Side-chain replacements in a nanobody designed against an MmcQ/YjbR family protein

The target is an MmcQ/YjbR family DNA-binding protein from Brevundimonas sp.

Target sequence: MTRDQMFACALEQPGAEDSTLHGGRCVRVRGHWIVNDSREPDALALALDHATVAFLMETEPAAYFQTPHFHGWPAVLVRYGVADPGRLREQIEKAWARRATKAQRRARGMD

Starting nanobody, numbered sequentially along the chain: EVQLVESGGGLVQAGGSLRLSCVASGIDISDNILAWYRQPPGNERDWVATIDGDTTYYADSVKGRFTVSRDNAKNTLYLQMNSLEPEDTATYYCWDFDNIIWGQGTLVTVSS

Here is the predicted structure of the unmutated complex.
Amino acid sequence: MTRDQMFACALEQPGAEDSTLHGGRCVRVRGHWIVNDSREPDALALALDHATVAFLMETEPAAYFQTPHFHGWPAVLVRYGVADPGRLREQIEKAWARRATKAQRRARGMD
Amino acid sequence: EVQLVESGGGLVQAGGSLRLSCVASGIDISDNILAWYRQPPGNERDWVATIDGDTTYYADSVKGRFTVSRDNAKNTLYLQMNSLEPEDTATYYCWDFDNIIWGQGTLVTVSS
Repeated sequence: MTRDQMFACALEQPGAEDSTLHGGRCVRVRGHWIVNDSREPDALALALDHATVAFLMETEPAAYFQTPHFHGWPAVLVRYGVADPGRLREQIEKAWARRATKAQRRARGMD
Repeated sequence: EVQLVESGGGLVQAGGSLRLSCVASGIDISDNILAWYRQPPGNERDWVATIDGDTTYYADSVKGRFTVSRDNAKNTLYLQMNSLEPEDTATYYCWDFDNIIWGQGTLVTVSS
């Protein structure tokens, strides 16, 4: 996915809002960002739990990484055009589910 | 103005305990992902613990010794540090993931 495709995918999610954070573009769900512009020219930040971040970096290091600035963050940098789009969509939906309401998660079978 | 202010640092003997506090003003932190980081003297800032809703995460080096918690009514994040070791000596920082803001830090010194 490109930058624009990742933002579009995040904005397709129920209750997602286009927003800004520190002068960059982000997508928020219930006021909390899930996708954010990064200082890296070729990657976006994706908000995920620590375990998922560690798993993605271990299993798909070409697509998912952290710089030292991101060390210990519940977020991973996603390099454009590397990850399988279907699998990346699943991770964006997981990022959404972490911030979605209980009703929204139930509607998708994601308690 | 949004601020995070840490307190409770100080000098403590190895094996001792301290409780750090981080009080937020200008924002409601009750739903936020919050964390503690530490910077040992002459070293990079390291992650310590994260709280996300009711779920907590810990670095391996502090697991079982440190506990992160929050009191939403006081808009405050806590770090209970037990069985302190000299290697725990650092400036401890409160961090709000949702706003990407840091506190000023509180110094913890653990002497042997």

All structures and outcomes described here are model-based predictions, and none has been checked by experiment.

In trial 1, the N32→D + D98→N + N99→R variant, modelled with the target, is seemingly a much weaker binder than the starting design. Binder D98 in CDR3 originally hydrogen-bonds to target H32 and forms a salt bridge with target R99. Removing its charge and adding an adjacent arginine may disfavor this basic patch, although no reliable binding arrangement emerges to show it.

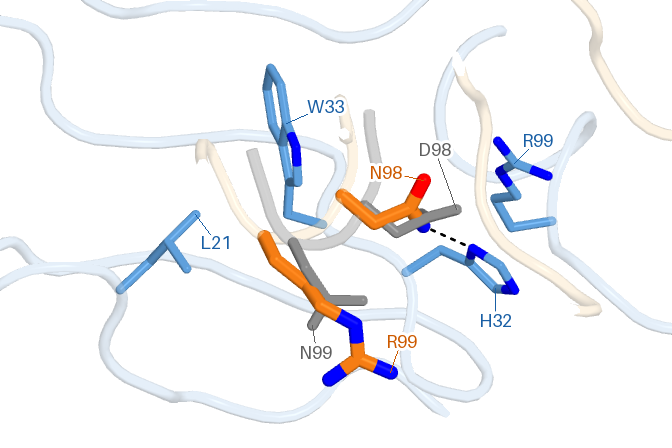
D98→N and N99→R near target H32, W33 and R99, with old side chains gray, new ones orange and target residues blue. Here and below, any dashes link polar atoms that lie close in one sampled model; the description keeps to bonds found in a majority of the models.

If T50→K + Y57→W + W95→Q is introduced in trial 2, the predicted verdict is severe impairment. Binder T50 and Y57 in CDR2 originally meet target H50, while binder W95 in CDR3 lies against target W73 and P74. The variant cannot be placed with confidence, perhaps because glutamine lacks the broad nonpolar face those rings favor.

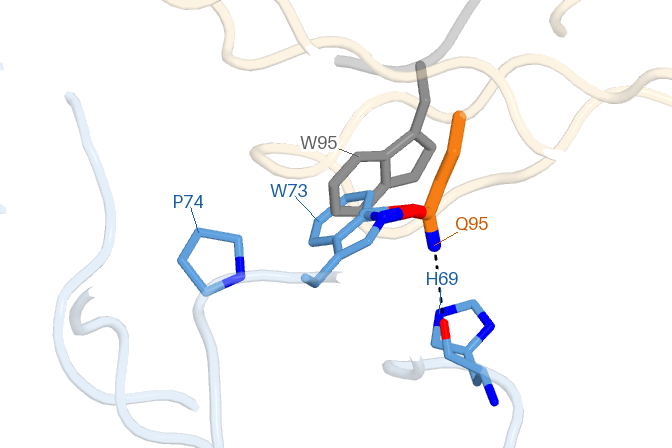
W95→Q beside target H69, W73 and P74.

One would expect the S30→A + D54→G + I100→L variant of trial 3 to bind about as tightly as the running best. Binder positions 30 and 54 make no lasting target contact before or after. Leucine at CDR3 position 100 keeps isoleucine's packing against target L21, H22 and W73, though the backbone hydrogen bond to H22 disappears. The starting design is retained.

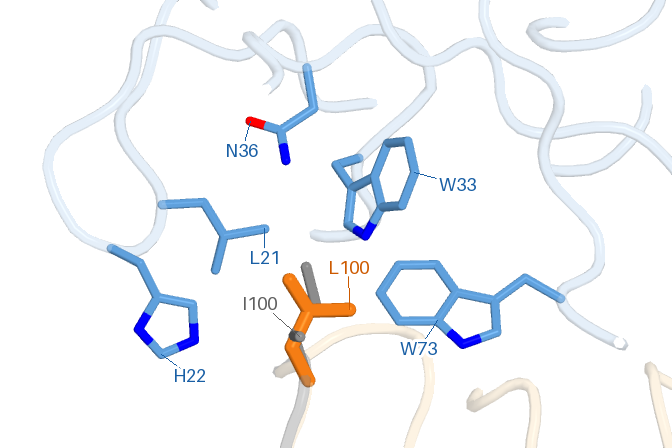
I100→L among target L21, H22, W33 and W73.

In trial 4, T50→N + W95→Y + I100→V is computed to be strongly unfavorable, and no dependable complex is obtained. Binder T50 originally hydrogen-bonds to target H50, and binder W95 and I100 both touch target W73. Shrinking both of the latter may leave that tryptophan poorly covered.

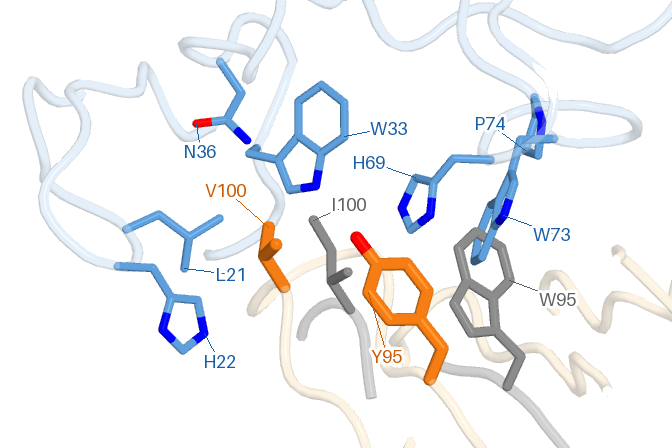
I100→V and W95→Y near target L21, W73 and P74.

Trial 5 makes N32→S + Y57→R + I100→L, and predicted binding improves, so this variant becomes the running best. Binder L100 packs against target L21, W33 and W73, exchanging H22 for a second tryptophan. Binder S32 gives up a marginal contact with target H32, and binder R57 leaves target H50 to sit near the like-charged target R98.

The wider interface shifts too. Binder I33, Y37 and E44 gain packing on target H32, W73 and H71, respectively, while binder W47 leaves target G72, binder T50 loses its hydrogen bond and binder D52 loses its salt bridge to target R98. Since I100→L brought no gain with its partners in trial 3, the benefit may depend on this rearrangement rather than on leucine alone.

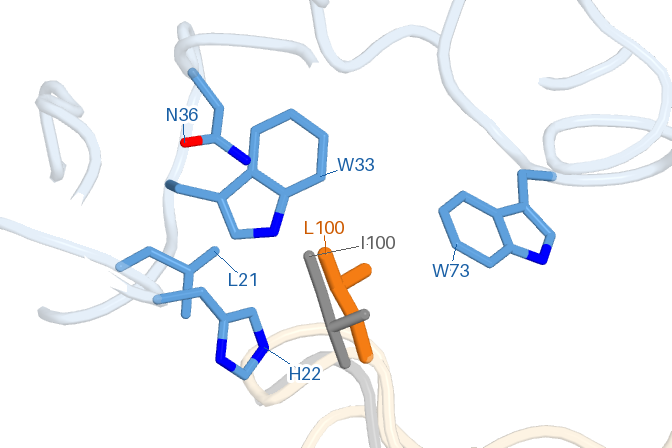
I100→L with target L21, H22, W33 and W73.

With I33→M + D98→E + L100→I in place in trial 6, predicted binding falls sharply. In the running best, binder I33 in CDR1 rests on target H32, and binder D98 hydrogen-bonds to H32 and the backbone of target W33. The variant's position is uncertain, but glutamate preserves the charge while adding length, which could spoil that close geometry.

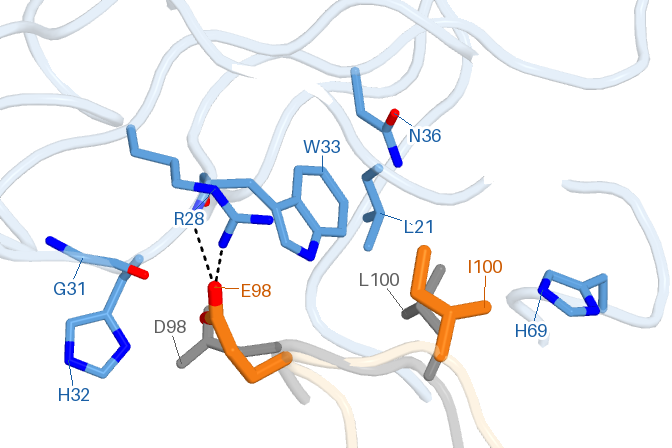
D98→E and L100→I near target L21, R28, H32 and W33.

The S30→E + D52→E + N99→S variant of trial 7, modelled with the target, is seemingly a stronger binder and is carried forward. Binder E52 keeps the salt bridge that D52 now makes with target R99, binder S99 keeps the backbone hydrogen bond to target H22, and binder E30 has no persistent contact. The unchanged binder D98 gains a salt bridge with target R28. That pairing plausibly explains the improvement, but it cannot be assigned to one replacement.

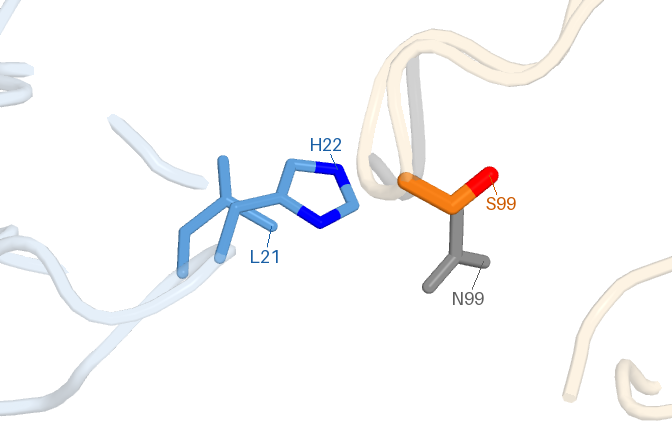
N99→S beside target L21 and H22.

If D31→N + I33→V + L100→F is introduced in trial 8, the computed verdict is marked impairment. Binder N31 turns a slight contact with target H32 into a backbone hydrogen bond, V33 moves from target H32 to P74, and F100 adds target H22 to leucine's partners. In the framework, Y37 loses target G72 but hydrogen-bonds to W73, E44 leaves target H71, and W47 picks up H71 and G72. These mixed changes do not clearly explain the loss.

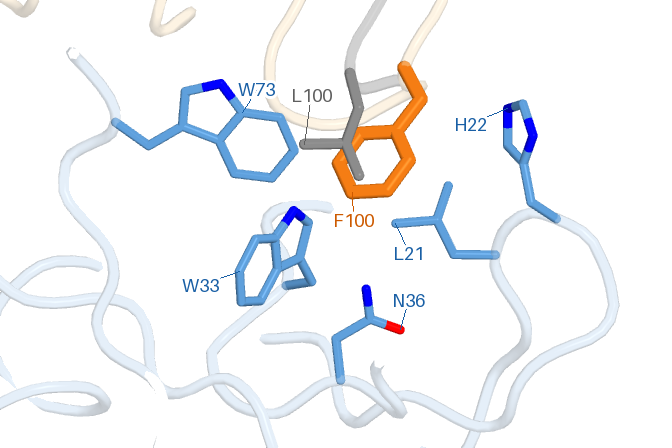
L100→F among target L21, H22, W33 and W73.

One would expect the I33→F + E52→R + F97→H variant of trial 9 to bind far more weakly than the running best, and it finds no convincing placement. Arginine puts a positive charge where binder E52 paired with target R99. Binder F97 in CDR3 had packed against target W33, A47 and P74, a nonpolar surface probably less suited to histidine.

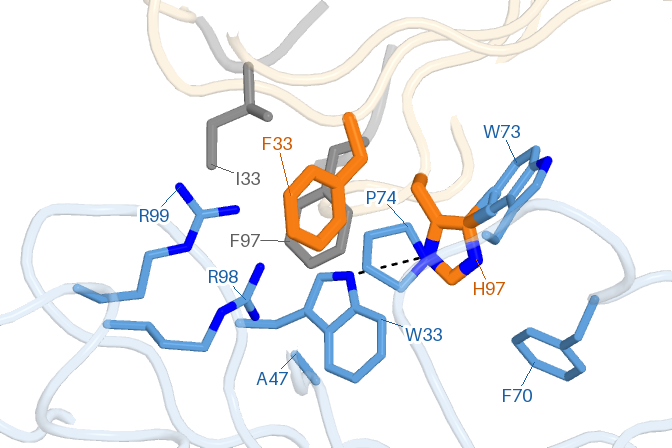
F97→H and I33→F near target W33, A47, P74 and R99.

In trial 10, E52→P + F97→N + D98→N is predicted to be highly unfavorable, leaving the binding mode unresolved. The replacements remove the binder's acidic partners for target R99 and R28, along with the ring that covers target W33. Any of these losses could be costly.

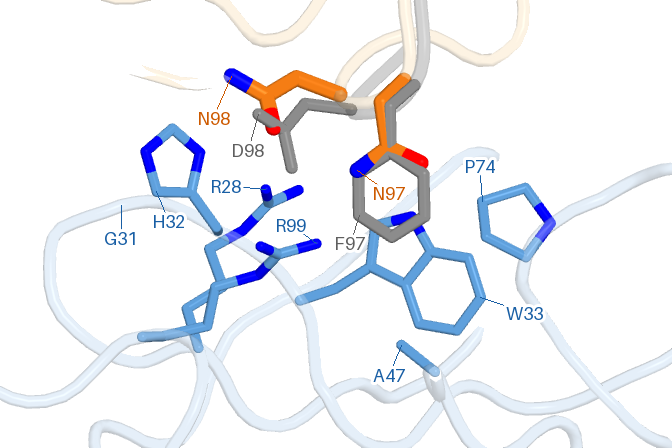
F97→N and D98→N, overlaid on the earlier design's pose, near target R28, H32, W33 and P74.

Trial 11 makes I33→N + F97→L + S99→T, and modelled binding deteriorates greatly, with no trustworthy complex. Asparagine makes the binder's contact point with target H32 polar, and threonine adds a branch where the binder backbone meets target H22. Leucine keeps position 97 hydrophobic but may not match phenylalanine's flat fit against target W33.

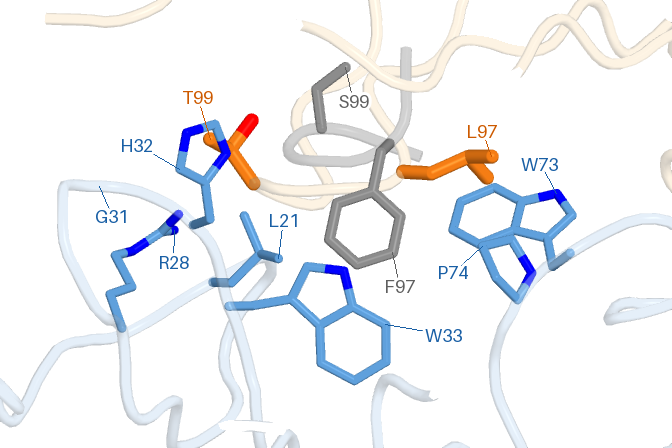
F97→L and S99→T near target L21, H32, W33 and P74.

With D31→S + F97→G + L100→K in place in trial 12, expected binding drops steeply and the nanobody's placement is unclear. Binder D31 only grazed target H32, so the other replacements are likelier causes. Glycine removes the side chain at 97, and lysine brings a charge to the greasy patch of target L21, W33 and W73.

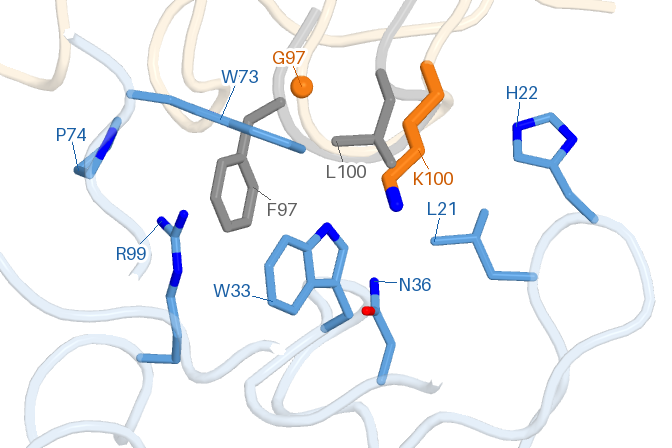
L100→K and F97→G near target L21, W33, W73 and P74.

The D28→T + R57→Y + L100→I variant of trial 13, modelled with the target, appears to be a much weaker binder. Binder position 28 makes no steady contact either way, and Y57 regains target H50 where R57 had no regular partner. Binder I100 keeps target L21 and W73 but loses W33. Because this variant undoes much of trial 5, it suggests that R57, L100 or their combination matters.

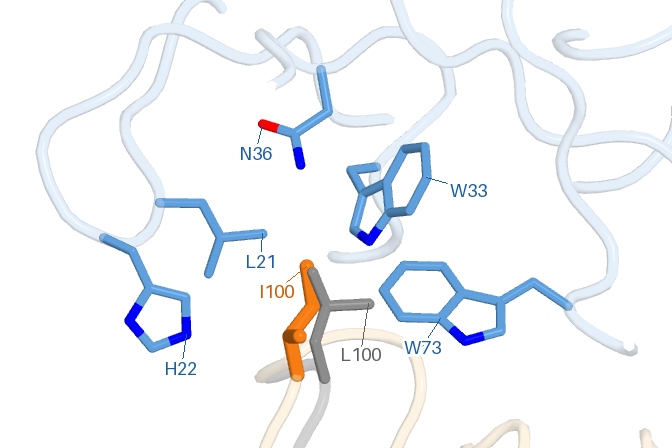
L100→I among target L21, W33 and W73.

If F97→V + D98→F + L100→Y is introduced in trial 14, the predicted verdict is heavy impairment, without a credible complex. Phenylalanine cannot reproduce the bonds from the binder D98 side chain to target R28 and H32. Valine probably underfills the site beside target W33, while tyrosine may crowd leucine's niche.

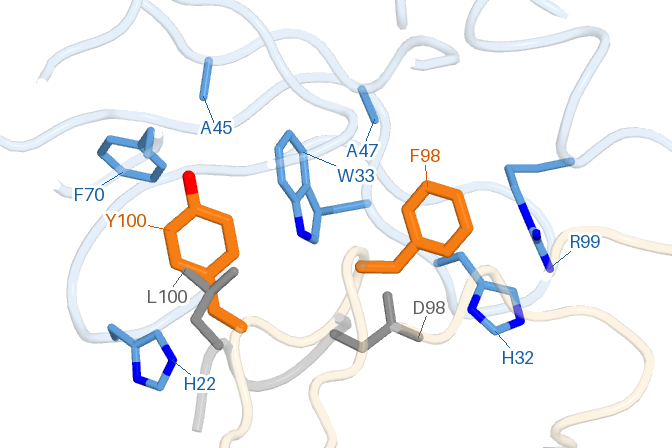
D98→F and L100→Y near target H22, H32, W33 and R99.

One would expect the G53→D + T55→E + S99→L variant of trial 15 to bind much more weakly than the running best. Binder G53 and T55 in CDR2 had no stable target contacts and S99 bonded to target H22 through the backbone, so the contacts offer little explanation. No firm placement is found, and altered loop shape is one possible cause.

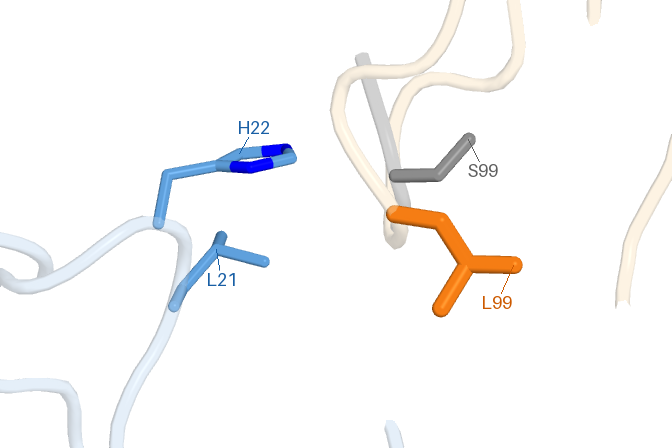
S99→L beside target L21 and H22.

In trial 16, F97→Y + D98→V + L100→A is computed to be very unfavorable and gives no reliable arrangement. Valine removes the charge that paired with target R28, and alanine probably cannot span target L21, W33 and W73. These losses obscure whether tyrosine alone would be tolerated at binder position 97.

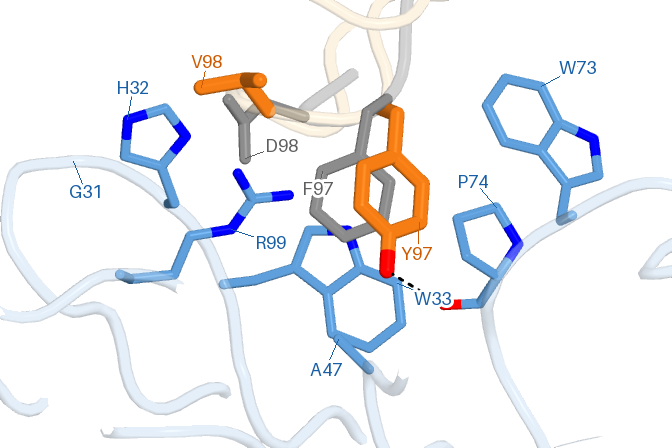
F97→Y and D98→V near target H32, W33, A47 and P74.

Trial 17 makes D31→N + W95→F + F97→I, and predicted binding deteriorates badly, with the binding mode again uncertain. Binder W95 and F97 had jointly covered target P74 and reached W73 and W33, respectively. Reducing both side chains plausibly weakens this shared packing.

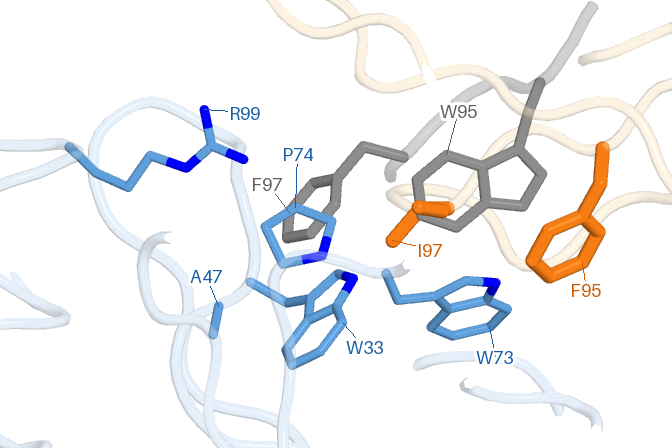
F97→I and W95→F near target W33, A47, W73 and P74.

The best design overall is that of trial 7, which carries S30→E + N32→S + D52→E + Y57→R + N99→S + I100→L. It is predicted to bind far better than the starting design, although its modelled interface is only moderately confident.

Final sequence: EVQLVESGGGLVQAGGSLRLSCVASGIDIEDSILAWYRQPPGNERDWVATIEGDTTRYADSVKGRFTVSRDNAKNTLYLQMNSLEPEDTATYYCWDFDSLIWGQGTLVTVSS

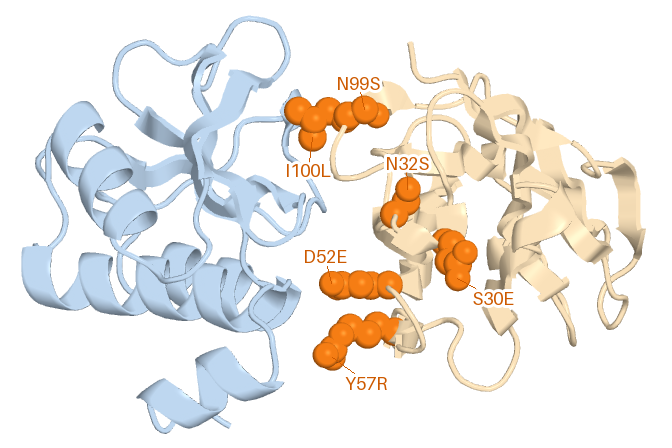
The whole final complex, with the target pale blue, the binder pale orange and side chains that differ from the start as orange spheres.

The predictions favor a binder whose CDR3 covers the target's hydrophobic surface, with tryptophan at 95 against target W73 and P74, phenylalanine at 97 against target W33, A47 and P74, and leucine at 100 against target L21, W33 and W73. Acidic side chains complement the target's arginines, with aspartate at binder 98 engaging R28, H32 and the W33 backbone, and glutamate or aspartate at 52 facing R99. Binder position 99 accepts serine or asparagine while bonding through the backbone to target H22. Binder I33 rests on target H32, and the framework residues Y37, E44, W47 and W102, which were never varied, cover the target's H71–W73 loop and H50. R57 is worth retaining alongside L100, though it lacks a steady partner.

The predictions argue against shrinking or polarizing the hydrophobic residues, removing the acidic charges, or placing bulky side chains at 99. Every variant that altered binder position 33, 95, 97 or 98 fared far worse, even where the replacement was conservative. Since replacements always came in groups, these preferences are inferences from recurring patterns rather than isolated effects.